Designing a nanobody against the small subunit of exodeoxyribonuclease 7

The binder covers a mostly helical surface, rich in charged side chains, together with the loop at the start of the chain. The target is the exodeoxyribonuclease 7 small subunit from Alphaproteobacteria, or possibly one domain of it. Every structure and binding outcome here is computed rather than measured.

Target: MTDLGTIEEMSFEQAMAELEKTVNRLESGDTPLDESIRLFEYGSRLKKRCEFTLKAAQEKIEKITLDANGVPEGVEEAPF

Starting nanobody: QVQLQESGGGLVQAGGSLRLSCAASGGTDKIFGMAWFRQAPGKAREFAAGIAVASGRTDYEDSVKGRFTISRDNAKNTMYLQMNSLKPEDTAVYYCAASGLPLLGSWGDEDEFNYWGKGTQVTVSS

Numbering is sequential along each chain rather than by an antibody scheme. Edited residues belong to the binder, and the residues they contact belong to the target. Each trial starts from the best design so far and is compared with it, and edits carry forward only where stated.

1. Leu101 in CDR3 rests against the target's Glu35 and Leu39. What happens with Leu101 to Tyr? Predicted binding is reduced. The variant cannot be placed reliably, so its contacts are unknown, but the larger ring may fit this spot poorly.

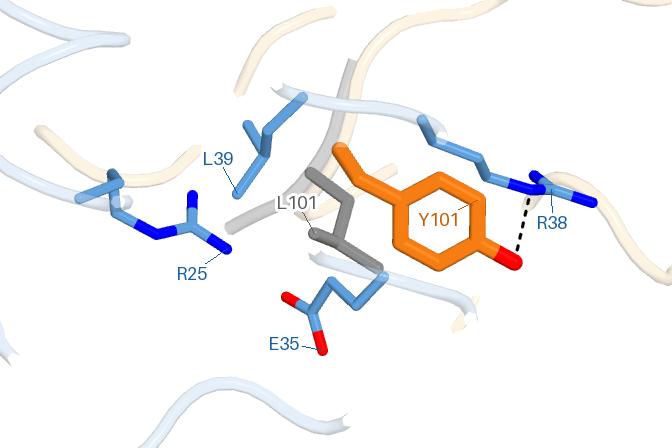
Leu101 to Tyr near Glu35 and Leu39, with the old side chain gray, the new one orange and target residues blue. In every panel, a dashed line is a polar contact in that particular model; the discussion ignores those that don't recur across predictions.

2. Phe32 in CDR1 lies against Glu18, Lys21, Leu39 and Tyr42. How does Phe32 to Gln fare? It comes out behind in the prediction, with no dependable binding arrangement. A polar amide is probably a poor substitute for a ring beside Leu39 and Tyr42.

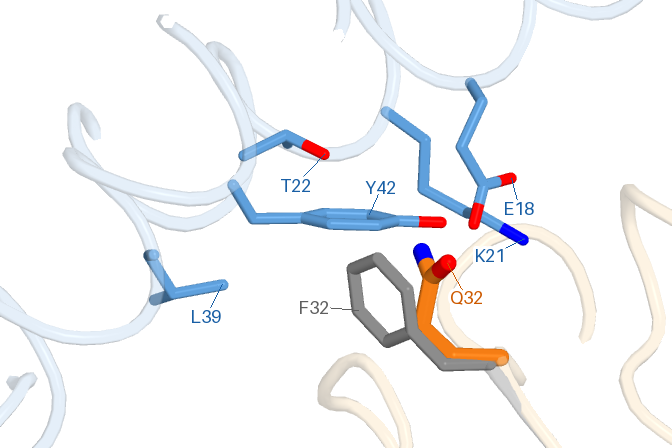
Phe32 to Gln, overlaid on the earlier pose, near Lys21, Leu39 and Tyr42.

3. What about Phe32 to Val, at the same patch? Predicted binding is again reduced, and the placement is uncertain. Valine is nonpolar but short, which suggests that this site needs reach as well as hydrophobicity.

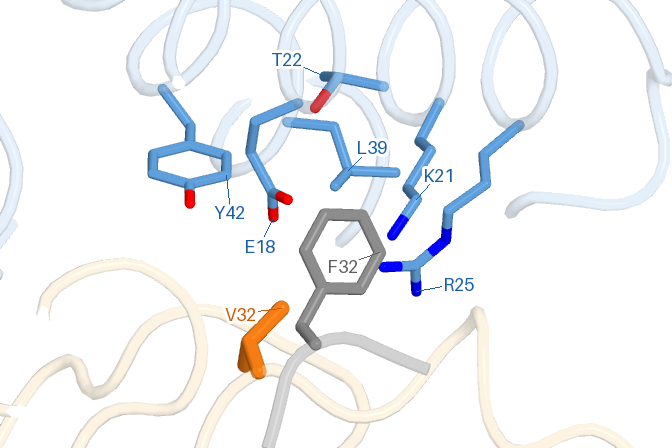
Phe32 to Val near Glu18, Lys21, Leu39 and Tyr42.

4. Pro102 in CDR3 touches Leu39 and Tyr42, and its backbone hydrogen-bonds to Arg38. What follows from Pro102 to Trp with Phe32 to Met? The pair falls behind in the prediction and gives no trustworthy pose. Losing the ring at 32 or reshaping the loop at 102 could each explain it.

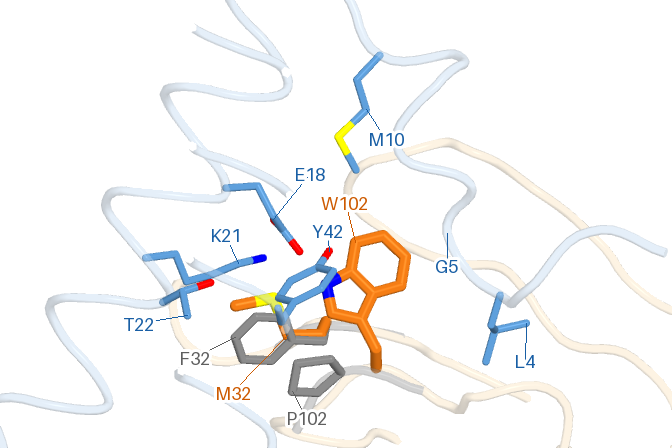
Pro102 to Trp and Phe32 to Met, overlaid on the earlier pose, near Leu4, Lys21 and Tyr42.

5. Leu103 in CDR3 contacts Leu4 in the target's opening loop. What does Leu103 to Asn do? Predicted binding is essentially unchanged. Asn103 touches Met1 and hydrogen-bonds to Arg38, and the binder's Leu104 takes up Leu4. These gains may be offset by losses, including the binder's Arg57 salt bridge to Glu9 and its Pro102 bond to Arg38.

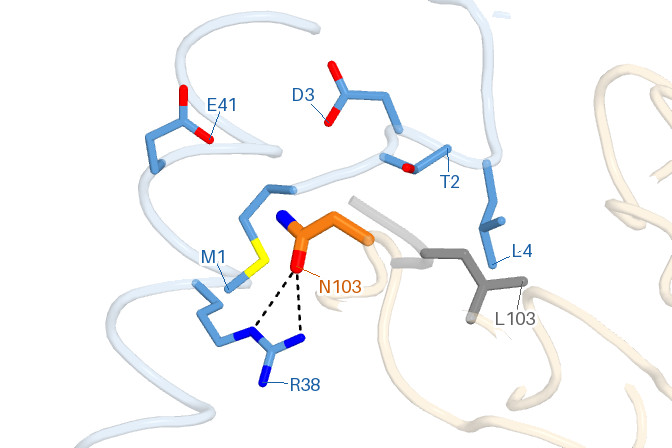
Leu103 to Asn near Met1, Leu4 and Arg38.

6. Lys30 in CDR1 only grazes the target's Lys21. Does Lys30 to Arg matter? Predicted binding stays about level. The arginine forms a salt bridge with the target's Asp30 but also lies against the positive Arg25, so attraction and repulsion may cancel.

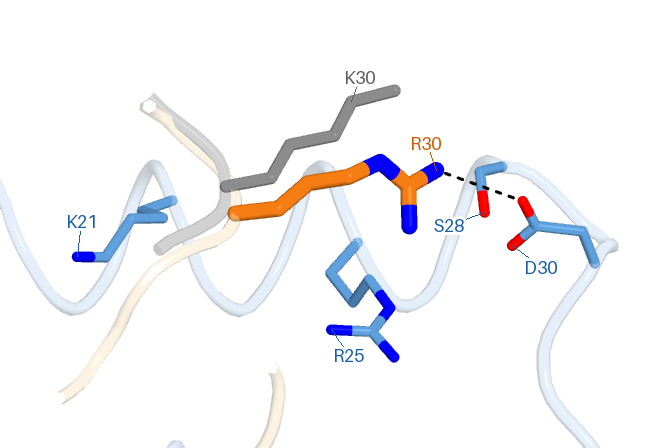
Lys30 to Arg near the target's Lys21, Arg25 and Asp30.

7. Leu103 touches Leu4, while Phe32 meets the patch around Leu39 and Tyr42. How does Leu103 to Pro fare with Phe32 to Gln? The variant comes out behind in the prediction, without a reliable placement. Gln32 was already unfavorable alone, so little can be learned about the proline.

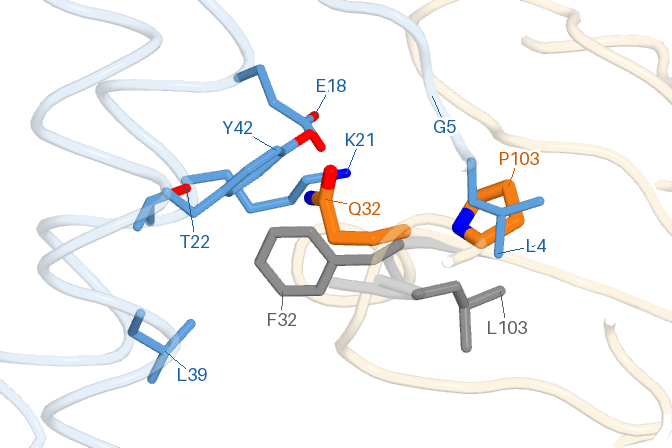
Phe32 to Gln and Leu103 to Pro, overlaid on the earlier pose, near Leu4, Leu39 and Tyr42.

8. Arg57 in CDR2 touches Thr2 and forms a salt bridge with Glu9. What comes of Arg57 to Phe? Predicted binding is improved, and the edit is kept. The ring lies against Thr6, Glu9 and Met10, and covering their nonpolar parts is probably worth more than an exposed charge pair. Other contacts shift too: the binder's Phe32 trades Glu18 for Thr22, and its Asp29 gains a backbone bond to Lys21.

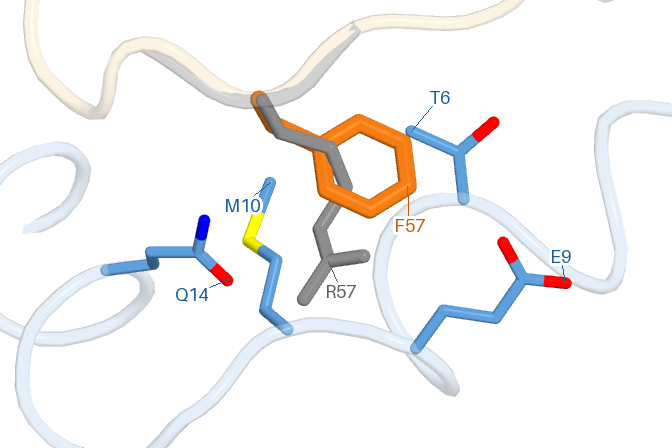
Arg57 to Phe, with the old binder overlaid on the new pose, near Thr6, Glu9 and Met10.

9. Ile31 in CDR1 and Gly100 in CDR3 hydrogen-bond through their backbones to Lys21 and Arg25, respectively. What is the effect of Ile31 to Leu with Gly100 to Tyr? The pair comes out ahead in the prediction, and both edits carry forward. The backbone bonds survive, and Tyr100 also leans on Glu35 and hydrogen-bonds to it. That makes tyrosine the likelier contributor, though neither edit is tested alone.

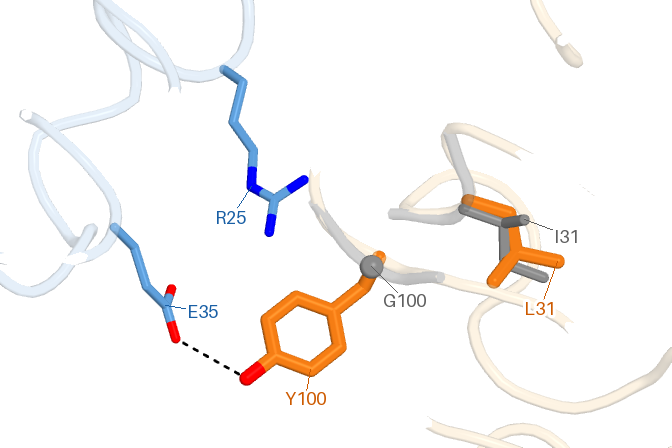
Gly100 to Tyr and Ile31 to Leu near Arg25 and Glu35.

10. Leu101 now touches Glu35 and Arg38, while Gly105 in CDR3 skims Asp3 and Leu4. What do Leu101 to Val and Gly105 to Leu bring? Predicted binding is reduced. Val101 keeps the same partners and Leu105 rests on Leu4, so the contacts do not explain the loss. A shorter side chain at 101 or lost flexibility at 105 might.

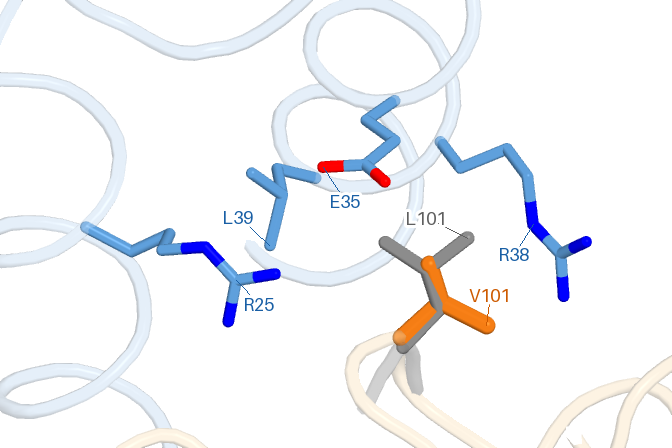
Leu101 to Val near Glu35, Arg38 and Leu39.

11. Phe32 contacts Lys21, Thr22, Leu39 and Tyr42, and Tyr100 bonds to Arg25 and Glu35. How do Phe32 to Tyr and Tyr100 to Trp compare? They come out behind in the prediction. Tyr32 adds a hydrogen bond to Thr22, while Trp100 still touches Glu35 but no longer bonds to it. That lost bond, or the cost of burying a hydroxyl at 32, may be responsible.

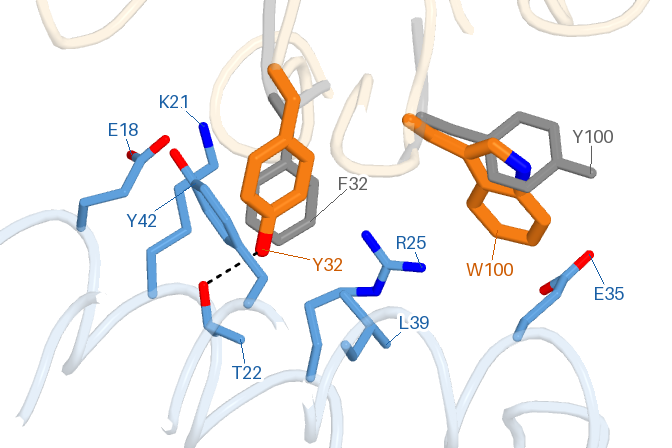
Phe32 to Tyr and Tyr100 to Trp near Thr22, Arg25, Glu35 and Tyr42.

12. In CDR2, Ala52 hardly reaches Glu18, and Phe57 now covers Thr6, Glu9, Met10 and Gln14. What happens with Ala52 to Val and Phe57 to Met? Predicted binding is reduced. Val52 rests against Glu18, but Met57 loses Thr6. A flexible chain may cover this patch less well than a flat ring, although the valine could also be at fault.

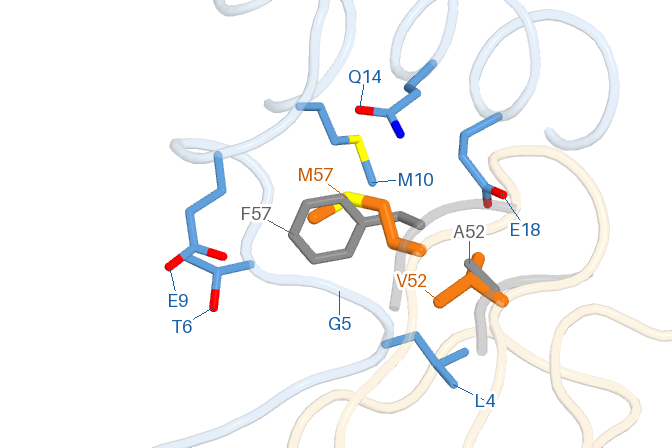
Phe57 to Met and Ala52 to Val near Thr6, Met10 and Glu18.

13. Phe57 sits on that same patch, and Leu103 now only brushes Arg38. What of Phe57 to Tyr with Leu103 to Tyr? This variant falls behind in the prediction. Tyr57 hydrogen-bonds to Glu9 and trades Thr6 for Gly5, while Tyr103 scarcely meets Tyr42. The new bond may not repay the water stripped from its partners, but the contacts leave the cause open.

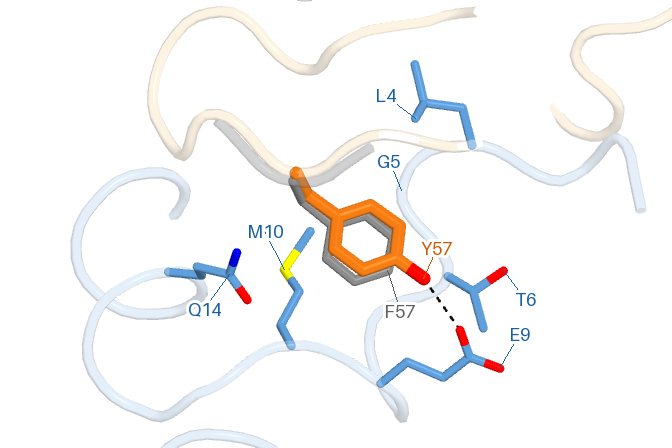
Phe57 to Tyr near Gly5, Thr6, Glu9 and Met10.

14. Gly108 in CDR3 has no lasting target contact. What if Gly108 to Ile accompanies Phe57 to Arg, at the patch around Met10? Predicted binding is greatly reduced, and no reliable pose emerges. Reversing trial 8 probably accounts for some of this. The starting design also had Arg57, however, so Ile108 may add harm by distorting the loop.

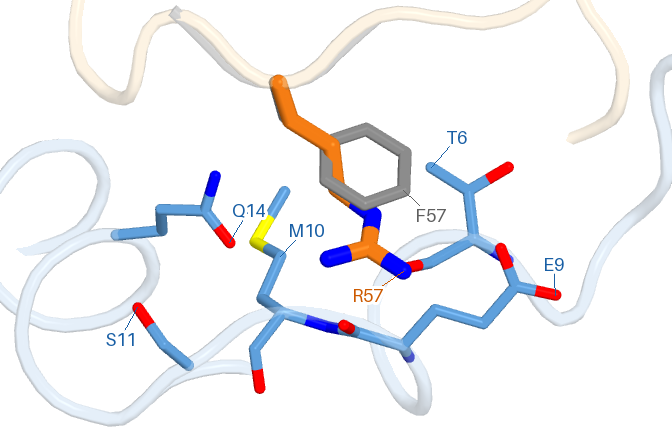
Phe57 to Arg, overlaid on the earlier pose, near Thr6, Glu9, Met10 and Gln14.

15. In CDR3, Leu104 lies against Arg38, Glu41 and Tyr42, and Ser106 grazes Thr2 and Leu4. What do Leu104 to Ile and Ser106 to Asn achieve? Predicted binding is about the same. Ile104 keeps Glu41 and Tyr42 but loses Arg38, and Asn106 only skims Thr2. The similar nonpolar side chain at 104 seems to do much the same job.

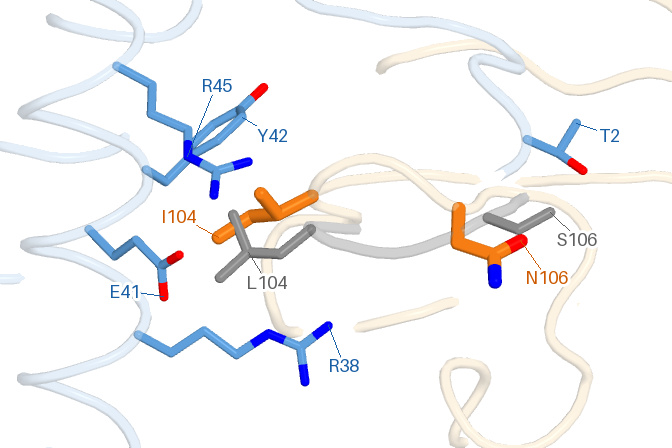
Leu104 to Ile and Ser106 to Asn near Thr2, Arg38, Glu41 and Tyr42.

16. Asp59 in CDR2 lightly brushes Met1, Thr2, Asp3 and Thr6, and Leu31 bonds through its backbone to Lys21. How does Asp59 to Ser fare with Leu31 to Ile? Predicted binding is effectively unchanged. Ile31 keeps the backbone bond, while Ser59 touches Leu4 and bonds to the backbone of Asp3 and Gly5. These bonds may merely replace ones made with water.

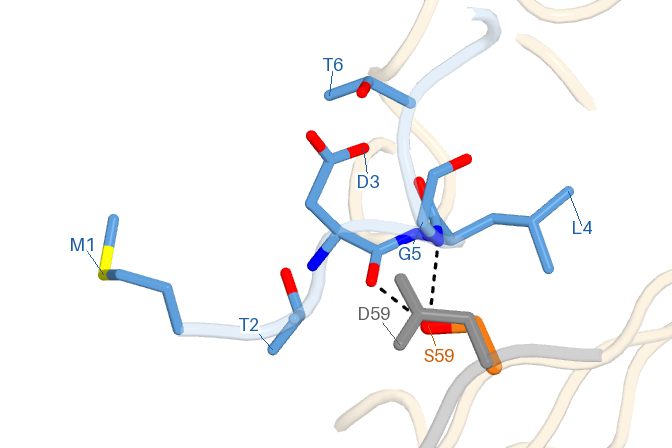
Asp59 to Ser near Asp3, Leu4 and Gly5.

17. Asp59 and Ser106 both make only faint contact with the target's opening loop. What follows from Asp59 to Val with Ser106 to Asn? The pair comes out far ahead in the prediction, and both edits are kept. Val59 rests against Leu4 and Gly5, and the binder's Gly105 and Asn106 form backbone-to-backbone hydrogen bonds with Leu4. Its Leu104 also reaches Arg45. Since Asn106 brought no evident gain in trial 15, valine may position the target's loop for these bonds.

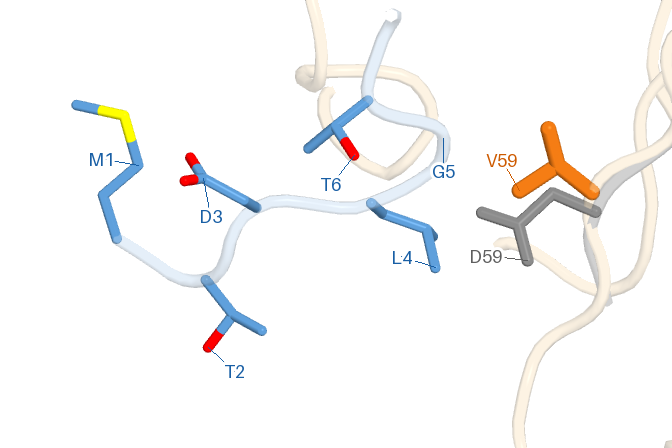
Asp59 to Val near Asp3, Leu4 and Gly5.

18. Gly33 in CDR1 makes no steady contact, and Asn106 pairs with the backbone of Leu4. What do Gly33 to Pro and Asn106 to Ser do? Predicted binding is reduced. Pro33 stays clear of the target, Ser106 only grazes Asp3, and the bonds from positions 105 and 106 to Leu4 disappear. Asparagine may support that backbone shape when Val59 is present, though the proline could also contribute to the loss.

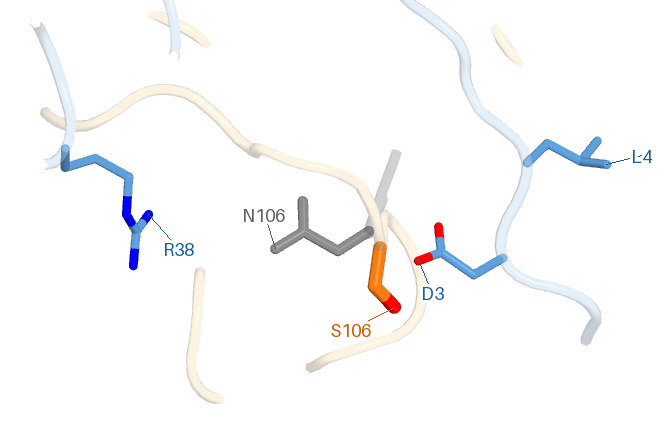
Asn106 to Ser near Asp3, Leu4 and Arg38.

19. Phe57 now touches Gly5, Glu9, Met10 and Gln14. How does Phe57 to Leu fare? It comes out behind in the prediction. Leu57 retains only Met10, and the binder's Gly105, Asn106 and Trp107 lose their backbone bonds to Leu4. The phenyl ring probably helps hold the target's loop where CDR3 can pair with it.

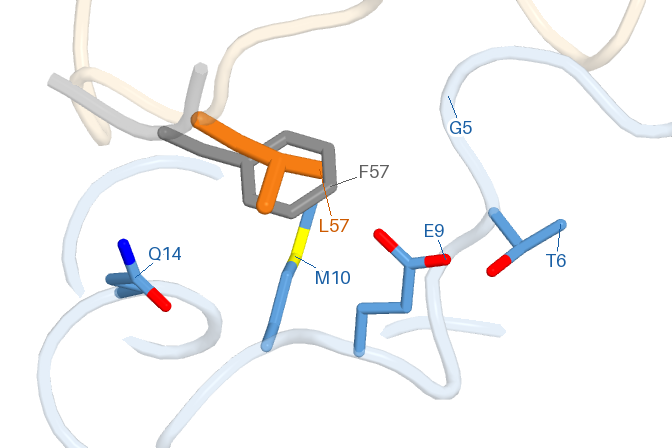
Phe57 to Leu near Gly5, Glu9, Met10 and Gln14.

The best design overall comes from trial 17 and carries Ile31 to Leu, Arg57 to Phe, Asp59 to Val, Gly100 to Tyr and Ser106 to Asn. Its predicted binding is greatly improved over the start, and its interface is modelled with confidence.

Final nanobody: QVQLQESGGGLVQAGGSLRLSCAASGGTDKLFGMAWFRQAPGKAREFAAGIAVASGFTVYEDSVKGRFTISRDNAKNTMYLQMNSLKPEDTAVYYCAASYLPLLGNWGDEDEFNYWGKGTQVTVSS

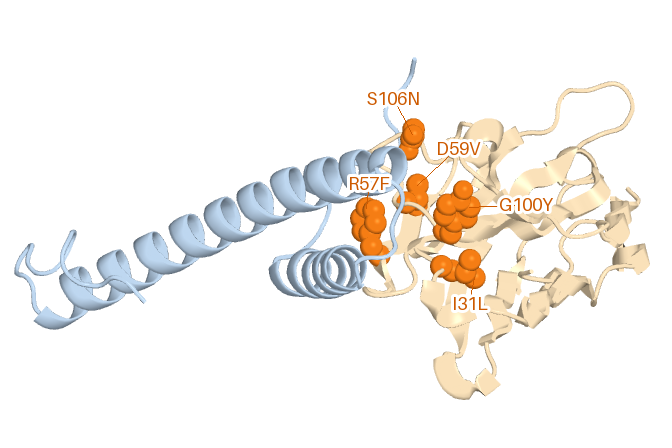
The final complex, with the target pale blue, the binder pale orange and side chains that differ from the start as orange spheres.

Along the target's helices, the predictions favor phenylalanine at binder position 32, against Lys21, Thr22, Leu39 and Tyr42, and at 57, over Glu9, Met10 and Gln14. They favor keeping Tyr100, whose hydroxyl can bond to Glu35, together with Leu101, Pro102 and a branched nonpolar residue at 104. The binder's Glu112 retains a salt bridge to Arg38, though it is never varied. At the target's opening loop, they favor the small, nonpolar Val59 combined with Asn106, with the backbone of binder residues 105 to 107 bonded to Leu4.

The predictions argue against smaller or more polar replacements for either phenylalanine, against tyrosine at 101 and, less certainly, against replacing the binder's glycines at 33, 105 and 108. Extra hydrogen bonds or salt bridges do not reliably help. In these models, the target rewards well-fitted nonpolar side chains and backbone pairing with its opening loop.